# Editing an antibody against a ubiquitin-like protease domain

Our target is a ubiquitin-like protease family profile domain-containing protein from Acereae, possibly just one domain of it: MQLLIPCCVGEPDGHWILCKVNLLDRHIGIFDPTATKKNKKNPFERFRQVMPLRRLLPSIMNRCGFYLSRSEKPRGSMFTVGVSSNPKIPQQVDDCSCGVFIAKYAETAIVKKADWNWGQKEMADYRKELAFQIYINSVVFKSPMQQ

Our starting binder is an antibody Fv: VH: EVQLQESGPSLVKPSQTLSLTCSVTGDYVEYYDLSWIRKFPGNKLEYMGYIDVEGETSYHPSLKSRISITRDTSKNQYYLQLNSVTTEDTATYYCASRRNQVWGAGTTVTVSS VL: DIVLTQSPATLSVTPGDSVSLSCRASQSVGIDLHWYQQKSHESPRLLIKYANRLASGIPSRFSGSGSGTDFTLSINSVETEDFGMYFCQQIYDDHPTFGGGTKLEIK

Co-folded model of the target and the binder:
Amino acid sequence: MQLLIPCCVGEPDGHWILCKVNLLDRHIGIFDPTATKKNKKNPFERFRQVMPLRRLLPSIMNRCGFYLSRSEKPRGSMFTVGVSSNPKIPQQVDDCSCGVFIAKYAETAIVKKADWNWGQKEMADYRKELAFQIYINSVVFKSPMQQ
Amino acid sequence: EVQLQESGPSLVKPSQTLSLTCSVTGDYVEYYDLSWIRKFPGNKLEYMGYIDVEGETSYHPSLKSRISITRDTSKNQYYLQLNSVTTEDTATYYCASRRNQVWGAGTTVTVSS
Amino acid sequence: DIVLTQSPATLSVTPGDSVSLSCRASQSVGIDLHWYQQKSHESPRLLIKYANRLASGIPSRFSGSGSGTDFTLSINSVETEDFGMYFCQQIYDDHPTFGGGTKLEIK
Repeated sequence: MQLLIPCCVGEPDGHWILCKVNLLDRHIGIFDPTATKKNKKNPFERFRQVMPLRRLLPSIMNRCGFYLSRSEKPRGSMFTVGVSSNPKIPQQVDDCSCGVFIAKYAETAIVKKADWNWGQKEMADYRKELAFQIYINSVVFKSPMQQ
Repeated sequence: EVQLQESGPSLVKPSQTLSLTCSVTGDYVEYYDLSWIRKFPGNKLEYMGYIDVEGETSYHPSLKSRISITRDTSKNQYYLQLNSVTTEDTATYYCASRRNQVWGAGTTVTVSS
Repeated sequence: DIVLTQSPATLSVTPGDSVSLSCRASQSVGIDLHWYQQKSHESPRLLIKYANRLASGIPSRFSGSGSGTDFTLSINSVETEDFGMYFCQQIYDDHPTFGGGTKLEIK
């Protein structure tokens, strides 16, 4: 059972990452399209805004009835955290594709035969595919003028 | 594809400080929480403590007064210090990731005069 | 500290036999129990996580069961590479502990 949580971190510039939460493994995987070693001293410093999830998820699961619905004793231990980074996952080469990258990360992570062999060059076509999918699944809006 | 390797002295005198280094190589993306574990002669394992991704530590109560776990993330290295060692600290020392329990090869430390 | 008691201390079998190893906790640990294998001169390797979930890359002849205080590791049709030490570990609290181990050896 997994949660995919897009998170905007890194003030003031704002930067999108994807948090993949495995509730059974009690693990948070961070997928960062700029996980290259820009900050060599502490690569996790920019993820401080998502670190509270480690402590809060056990409490949230208990309050939402996760353990009760499974007839399990509540567990309060913190989740573990890992960062999926270069070279294993696709990385952006520009400063503006992080949102599209995390959308593709999420799409890649939910399929059973995940193919991580993609990158920046595929993002232009992927943007068009996303726009198309949004358009065909959007609610039809009727103008007040009607004609 | 992530490898953990312990290094440090193989012999330490009683009352001295044992200092070990764990070097992380390869792809380490899911192994940022790191534990130290030791195996005594006779195959008894002891969980010594860990350092998490935020740099916070948790130590076994019996070791709390003499143990220190630290890290240098720019070097992908983690450190164990154990003060005031005795012959009872003779063991094979391992570093391991907390999530996948991927263990290093271990380094044997003998405490004797 | 939560004490884990493993039994038997040694189990002698021939390849092809099926075996069960026991781990008993001094208090309930729910499903927060892992099983490891350690062969001679090697590091421990995770076999079973959270009582019954097979770790990545581990053959399906290994399985785990139990909850609370009584846990079992089963090996269906033991192979020659399975001989070695087996440890259980509780991860229920902040001070994980290990069992004393069971040695699986060739008869």

The site spans strands carrying His27 and Val81, a helical stretch with Met51 and Arg54, and loops bearing Asp25, Phe44 and Arg75. The heavy chain initially covers a hydrophobic patch of Phe44, Met51 and Val81, while the light chain pairs charges with Asp25 and Arg75.

Binder residues carry H: or L:, target residues have no prefix, and numbering runs sequentially along each chain, without an antibody scheme. No experiment backs these structures or binding outcomes; all are predictions. A script picks the edits, and each trial is compared with the best design so far, the template.

## Trial 1: H:Y50K/L:R53W

Per the model, H:Y50K/L:R53W probably impairs recognition of the target. In CDR-H2, H:Tyr50 only grazes Met78. In CDR-L2, however, L:Arg53 lies against Leu24, hydrogen-bonds to its backbone and forms a salt bridge with Asp25. Tryptophan cannot supply that charge, a plausible cost, but the variant has no reliable placement and either edit could be responsible.

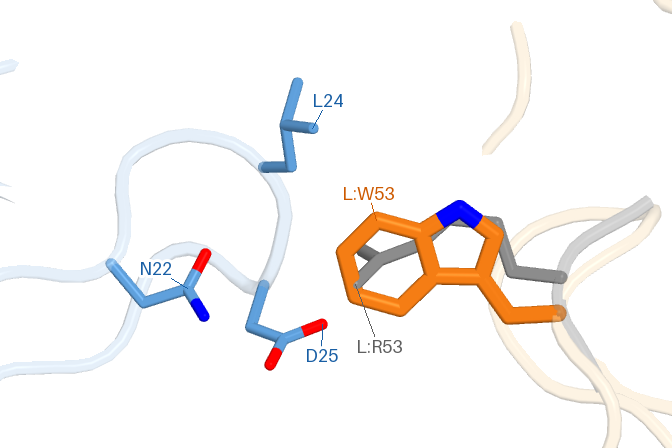
L:R53W near Asn22, Leu24 and Asp25, overlaid on the earlier pose, with the old side chain gray, the new one orange and target residues blue. Dashes in these pictures mark polar contacts in a single prediction; the text counts only contacts that most of the models share.

## Trial 2: H:Y32A

Adding H:Y32A to the binder should make binding much tighter. This CDR-H1 tyrosine rests against Phe44, whereas alanine just brushes Val81 and Gly82. The binder shifts: H:Arg98 reaches His27, H:Gln101 bonds to the Asp25 backbone, and L:Ile31 meets Tyr67. It gives up salt bridges to Arg54 and Arg55 and a contact with Met51. Perhaps the ring was obstructing a better fit. This variant becomes the template.

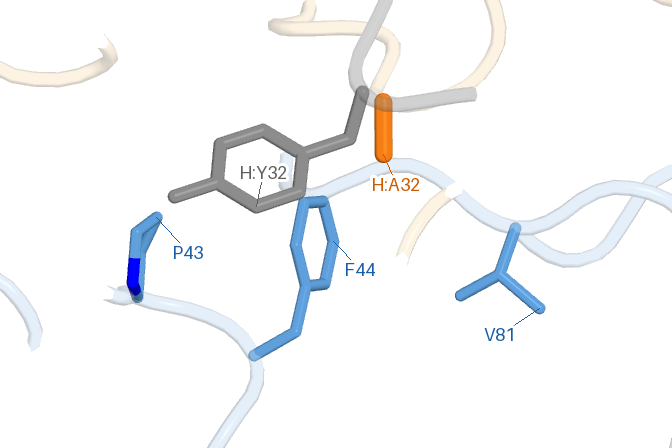
H:Y32A beside Pro43, Phe44 and Val81.

## Trial 3: H:D27N/L:G30H

Our calculations indicate that H:D27N/L:G30H strongly disfavors complex formation. Neither H:Asp27 in CDR-H1 nor L:Gly30 in CDR-L1 touches the target steadily, and the variant cannot be placed with confidence. Losing a charge or a flexible glycine might disturb the loops, but the contacts offer no explanation.

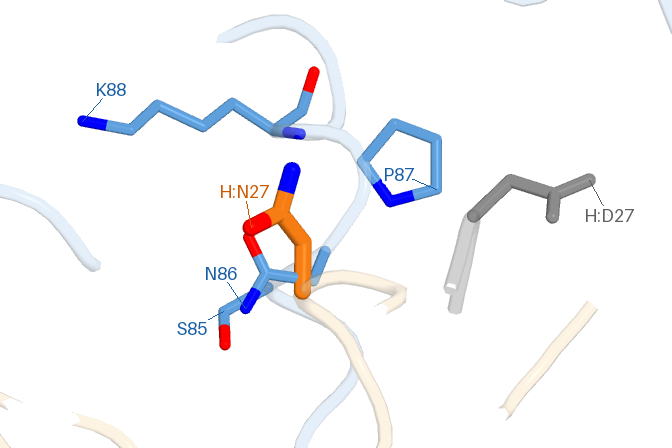
H:D27N overlaid on the earlier pose, near Ser85, Asn86, Pro87 and Lys88.

## Trial 4: H:E30D

H:E30D leaves the binder's predicted hold much looser than the template's. H:Glu30, in CDR-H1, skims the stretch from Gly82 to Ser85. Aspartate keeps the charge and is only one methylene shorter, yet no dependable pose emerges. Such faint contacts hardly explain so large a loss.

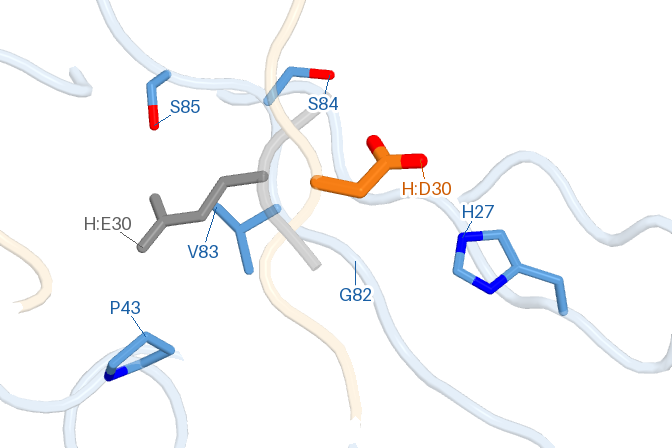
H:E30D near His27 and the stretch from Gly82 to Ser85.

## Trial 5: H:Y28F/H:R98Y

Now the binder receives H:Y28F/H:R98Y, and the expected result is severe impairment. H:Tyr28, in CDR-H1, has no lasting target contact and loses only its hydroxyl. H:Arg98, in CDR-H3, leans on His27. A rigid, neutral ring may be a poor substitute there, though with the variant's position uncertain we cannot assign blame.

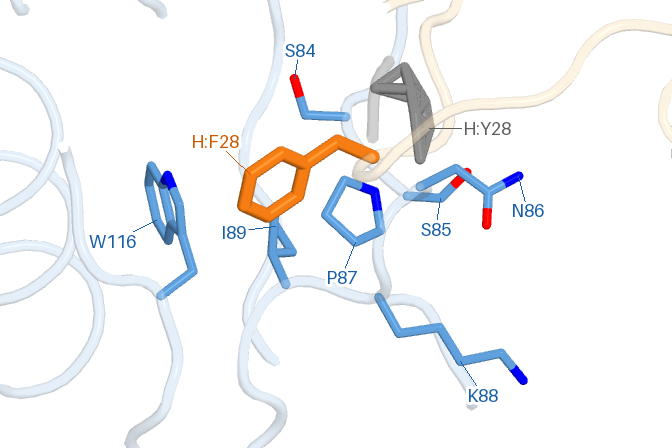
H:Y28F overlaid on the earlier pose, near Ser84 through Ile89 and Trp116.

## Trial 6: H:G26R/H:V53T

Per the model, H:G26R/H:V53T probably impairs recognition badly. H:Gly26, in CDR-H1, makes no steady contact, while H:Val53, in CDR-H2, nestles against Phe44 and Val81. Threonine has valine's shape but would bring a hydroxyl into this greasy patch, and arginine may constrain the loop where glycine did not. Both remain guesses, since the complex is not reliably modelled.

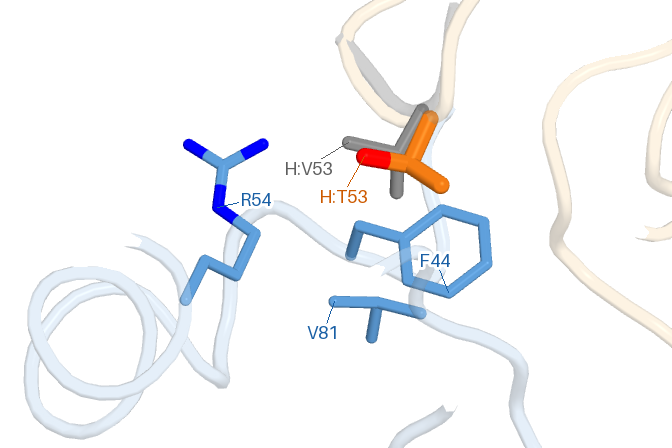
H:V53T overlaid on the earlier pose, beside Phe44, Arg54 and Val81.

## Trial 7: H:D33E/H:V53I

Adding H:D33E/H:V53I should make binding tighter. In CDR-H1, H:Asp33 scarcely reaches Thr80; the longer glutamate lies against Val81 and hydrogen-bonds to its backbone. H:Ile53 keeps valine's contacts with Phe44 and Val81 and extends to Met51. Each edit adds one carbon, and the extra reach plausibly helps, though we cannot divide the credit.

As the pose shifts, H:Glu30 meets His27, H:Asp52 pairs with Arg54, and H:Arg98 moves from His27 to Thr80. The H:Gln101 bond to Asp25 and the L:Ile31 contact with Tyr67 disappear. Both edits join H:Y32A in the template.

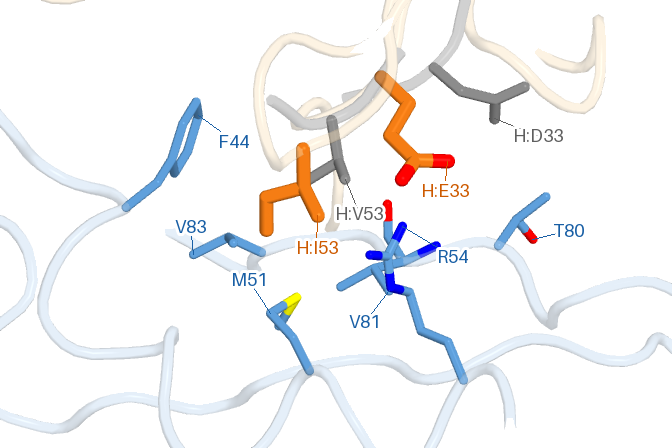
H:D33E/H:V53I among Phe44, Met51, Arg54, Thr80 and Val81.

## Trial 8: H:E30D

Our calculations indicate that H:E30D, on this template, is roughly neutral toward complex formation. H:Glu30 now hydrogen-bonds to His27 and rests against both it and Gly82. Aspartate loses Gly82 but preserves the His27 interactions, which may be enough. The same edit was very costly in trial 4, so its effect depends on the surrounding design. The template keeps glutamate.

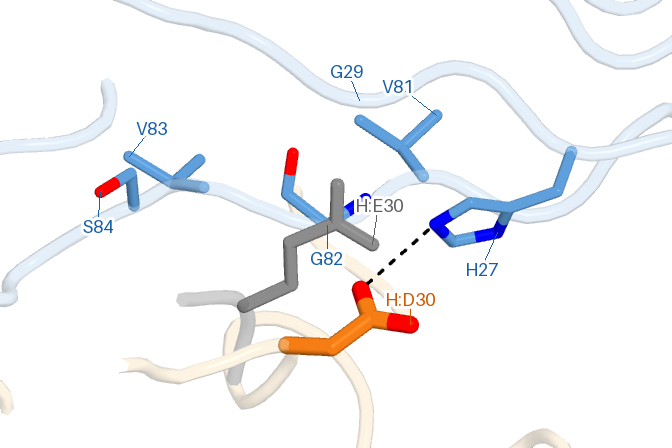
H:E30D near His27, Val81, Gly82 and Val83.

## Trial 9: H:I53W/L:D32W

H:I53W/L:D32W leaves the modelled hold far looser. H:Trp53 retains isoleucine's hydrophobic partners and adds Val83. In CDR-L1, L:Trp32 touches Leu24 and Arg75 but forfeits aspartate's salt bridge to Arg75. New polar contacts appear with Arg55 and Asp25, yet H:Glu30 loses its bond to His27 and H:Glu33 its bond to Val81. The large rings may be gaining surface at the expense of well-placed polar interactions.

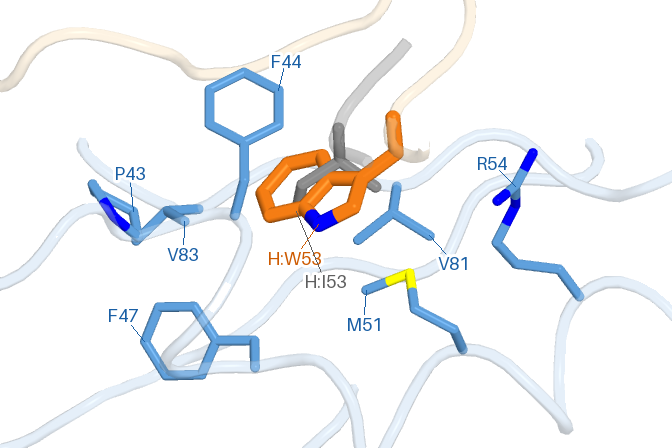
H:I53W among Phe44, Phe47, Met51, Val81 and Val83.

## Trial 10: H:E30K

Next comes H:E30K, and the prediction is a large impairment. Lysine abandons glutamate's contacts with His27 and Gly82 and merely brushes Val83. H:Glu33 slips from Val81 to Thr80, losing its backbone bond, and framework H:Arg71 leaves Phe44. Since aspartate is tolerated on this template, the pose seems to prefer an acid that can bond to His27.

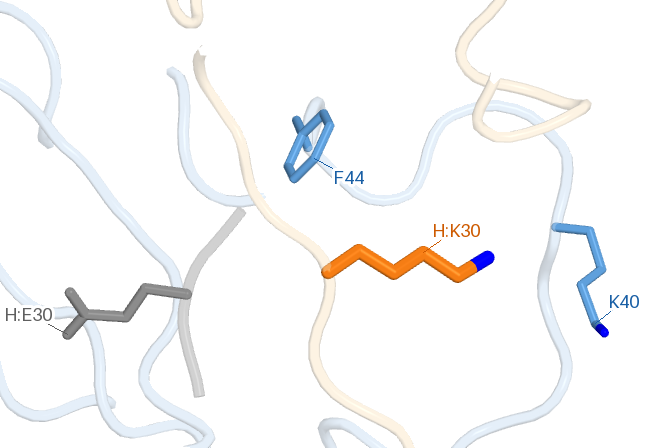
H:E30K near Lys40 and Phe44, with the old binder overlaid on the new pose.

## Trial 11: H:E33A/H:E54W

Per the model, H:E33A/H:E54W probably impairs recognition. H:Ala33 cannot make glutamate's hydrogen bond and hardly reaches Val81. In CDR-H2, H:Glu54 touches Met51 and forms a salt bridge with Arg54; tryptophan loses the bridge but bonds to the Phe44 backbone and spreads across Phe47, Arg48, Met51, Arg54 and Val81. In the shifted pose, H:Ile53 leaves Met51, while H:Ala32 and H:Arg71 leave Phe44. The ring's broad contact apparently fails to offset these losses, though it is never tested alone.

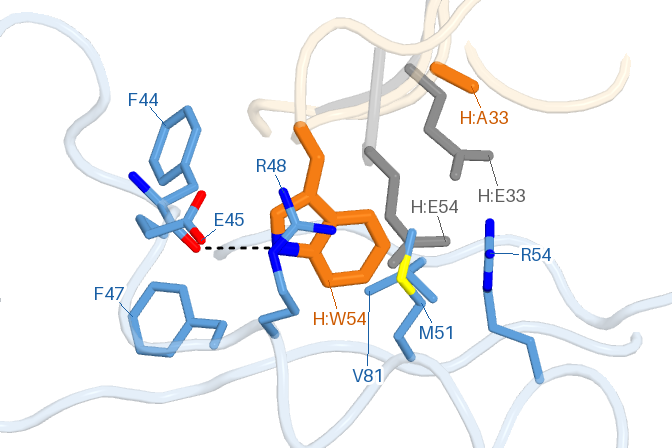
H:E33A/H:E54W beside Phe44, Phe47, Arg48, Met51, Arg54 and Val81.

## Trial 12: H:D27W

Adding H:D27W should make binding much weaker. H:Asp27 sits at the rim, in light contact with Asn86, Pro87 and Lys88, and with tryptophan the model finds no trustworthy arrangement. A small acid may suit the nearby lysine or the loop's shape. That would also fit trial 3, although these slight contacts cannot establish it.

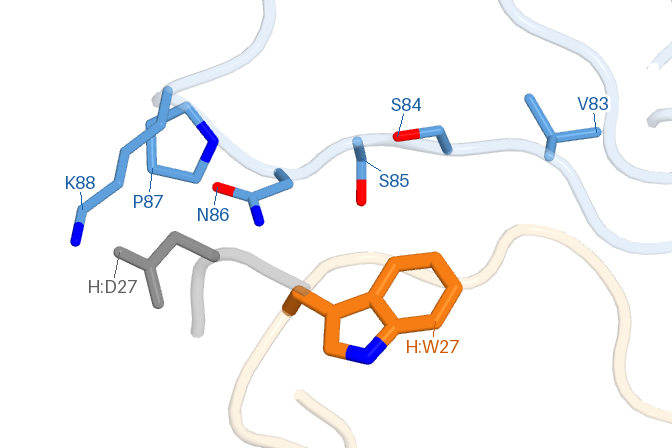
H:D27W near Val83 through Lys88.

## Trial 13: H:E54I/H:N100P

Our calculations indicate that H:E54I/H:N100P is about neutral toward complex formation. H:Ile54 gives up the Arg54 salt bridge, touches Arg48 and Met51, and bonds through its backbone to Asn42. Position 100, in CDR-H3, has no steady target contact before or after. The binder shifts, bringing H:Asp52 to Met51, H:Ile53 to Phe47 and H:Glu56 into a salt bridge with Arg48, but H:Glu33 lets go of Val81 and H:Ala32 of Phe44. Gains and losses seem to cancel, and the template stands.

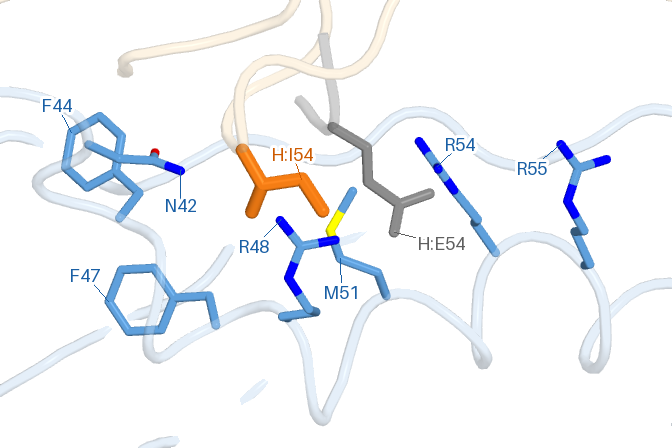
H:E54I among Asn42, Phe44, Arg48, Met51 and Arg54.

## Trial 14: H:E30D/L:I31N

H:E30D/L:I31N leaves the predicted hold about as it was. H:Asp30 again keeps the hydrogen bond to His27, this time resting on Gly82. In CDR-L1, L:Ile31 has no steady partner, and asparagine only grazes Glu72. Little changes at the interface, and neither edit is carried forward.

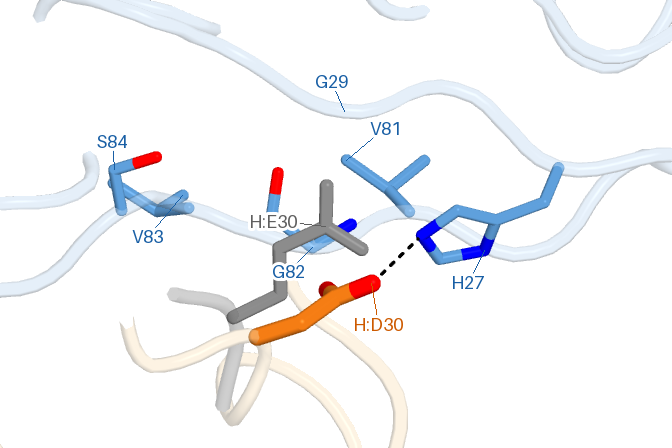
H:E30D beside His27, Gly82 and Ser84.

## Trial 15: H:A32F/H:R99F

Here we have H:A32F/H:R99F, and the computed effect is severe impairment. In the template, little H:Ala32 fits against Phe44, while H:Arg99 of CDR-H3 bridges to Asp25, hydrogen-bonds to His27 and touches Thr80. The variant has no well-defined pose. Either edit could explain this: one restores the bulk whose removal helped in trial 2, and the other removes a charged hydrogen-bond donor.

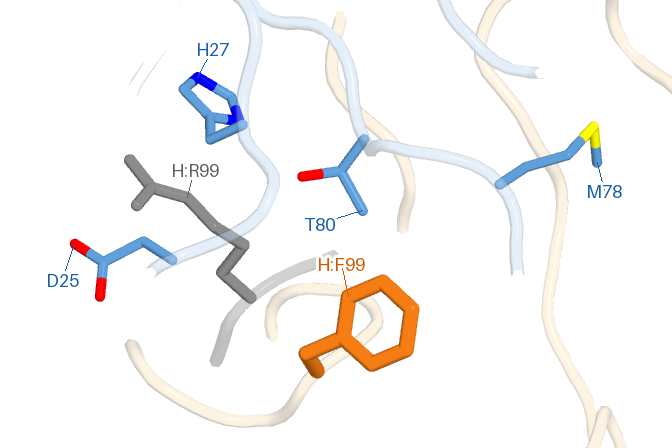
H:R99F near Asp25, His27, Met78 and Thr80.

## Trial 16: H:L34W/H:E54I

Per the model, H:L34W/H:E54I probably enhances recognition. H:Ile54 again trades the Arg54 salt bridge for a backbone bond to Asn42, and now lies against Phe44, Phe47, Arg48 and Met51, a largely hydrophobic setting that suits it. Position 34, in CDR-H1, makes no steady target contact as leucine or tryptophan.

The pose shifts, H:Tyr31 gains Val83 and Ser85, and H:Glu30 leaves His27 for Phe44, which H:Ala32 releases. Tryptophan may reshape the loop from within, or proline may have masked isoleucine's benefit in trial 13; neither is isolated. Both edits enter the template.

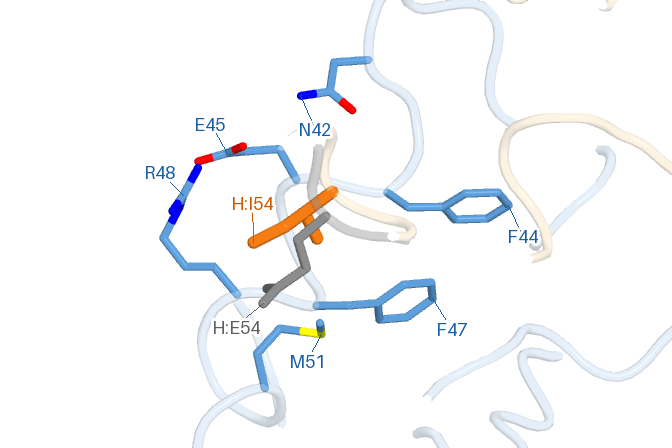
H:E54I among Asn42, Phe44, Phe47, Arg48 and Met51, with the old binder overlaid on the new pose.

## The resulting design

The best design carries H:Y32A/H:D33E/H:L34W/H:V53I/H:E54I and an unchanged light chain: VH: EVQLQESGPSLVKPSQTLSLTCSVTGDYVEYAEWSWIRKFPGNKLEYMGYIDIIGETSYHPSLKSRISITRDTSKNQYYLQLNSVTTEDTATYYCASRRNQVWGAGTTVTVSS VL: DIVLTQSPATLSVTPGDSVSLSCRASQSVGIDLHWYQQKSHESPRLLIKYANRLASGIPSRFSGSGSGTDFTLSINSVETEDFGMYFCQQIYDDHPTFGGGTKLEIK

Its predicted binding is far better than the starting binder's, and its interface is modelled with confidence.

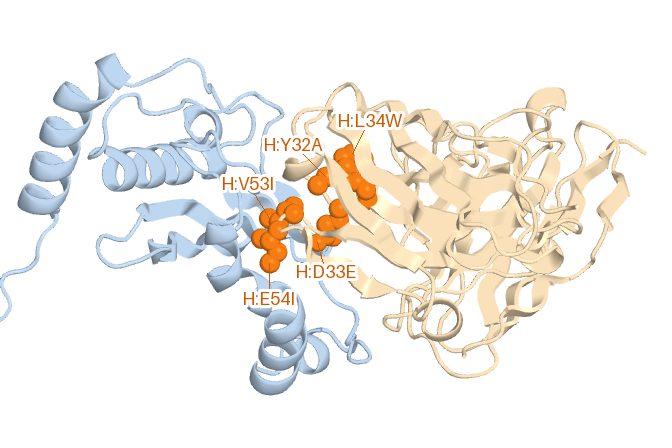
The final complex, with the target pale blue, the binder pale orange and side chains that differ from the start as orange spheres.

## What this target wants

The predictions favor medium-sized hydrophobic side chains, H:Ile53 and H:Ile54, over Phe44, Phe47, Met51 and Val81. Nearby they favor a small residue at H:32 and a glutamate at H:33 that reaches the Val81 backbone, with H:Tyr31 making a backbone bond to Val83. H:Trp34 accompanies this arrangement, though its own contribution is unknown.

Around that center, the modelled interface relies on complementary polar groups. H:Asp52, H:Glu56, L:Asp32 and L:Asp94 meet Arg54, Arg48, Arg75 and Arg55, respectively. L:Lys49 and L:Arg53 pair with Asp25, and H:Arg99 bonds to His27. At the rim, the predictions favor keeping H:Asp27 and an acid at H:30, where glutamate is the safer choice.

They argue against a large ring at H:27 or H:32 and against lysine at H:30. Less firmly, because the edits came in pairs, they discourage threonine or tryptophan at H:53 and aromatic replacements for the charged residues facing Asp25, His27 and Arg75.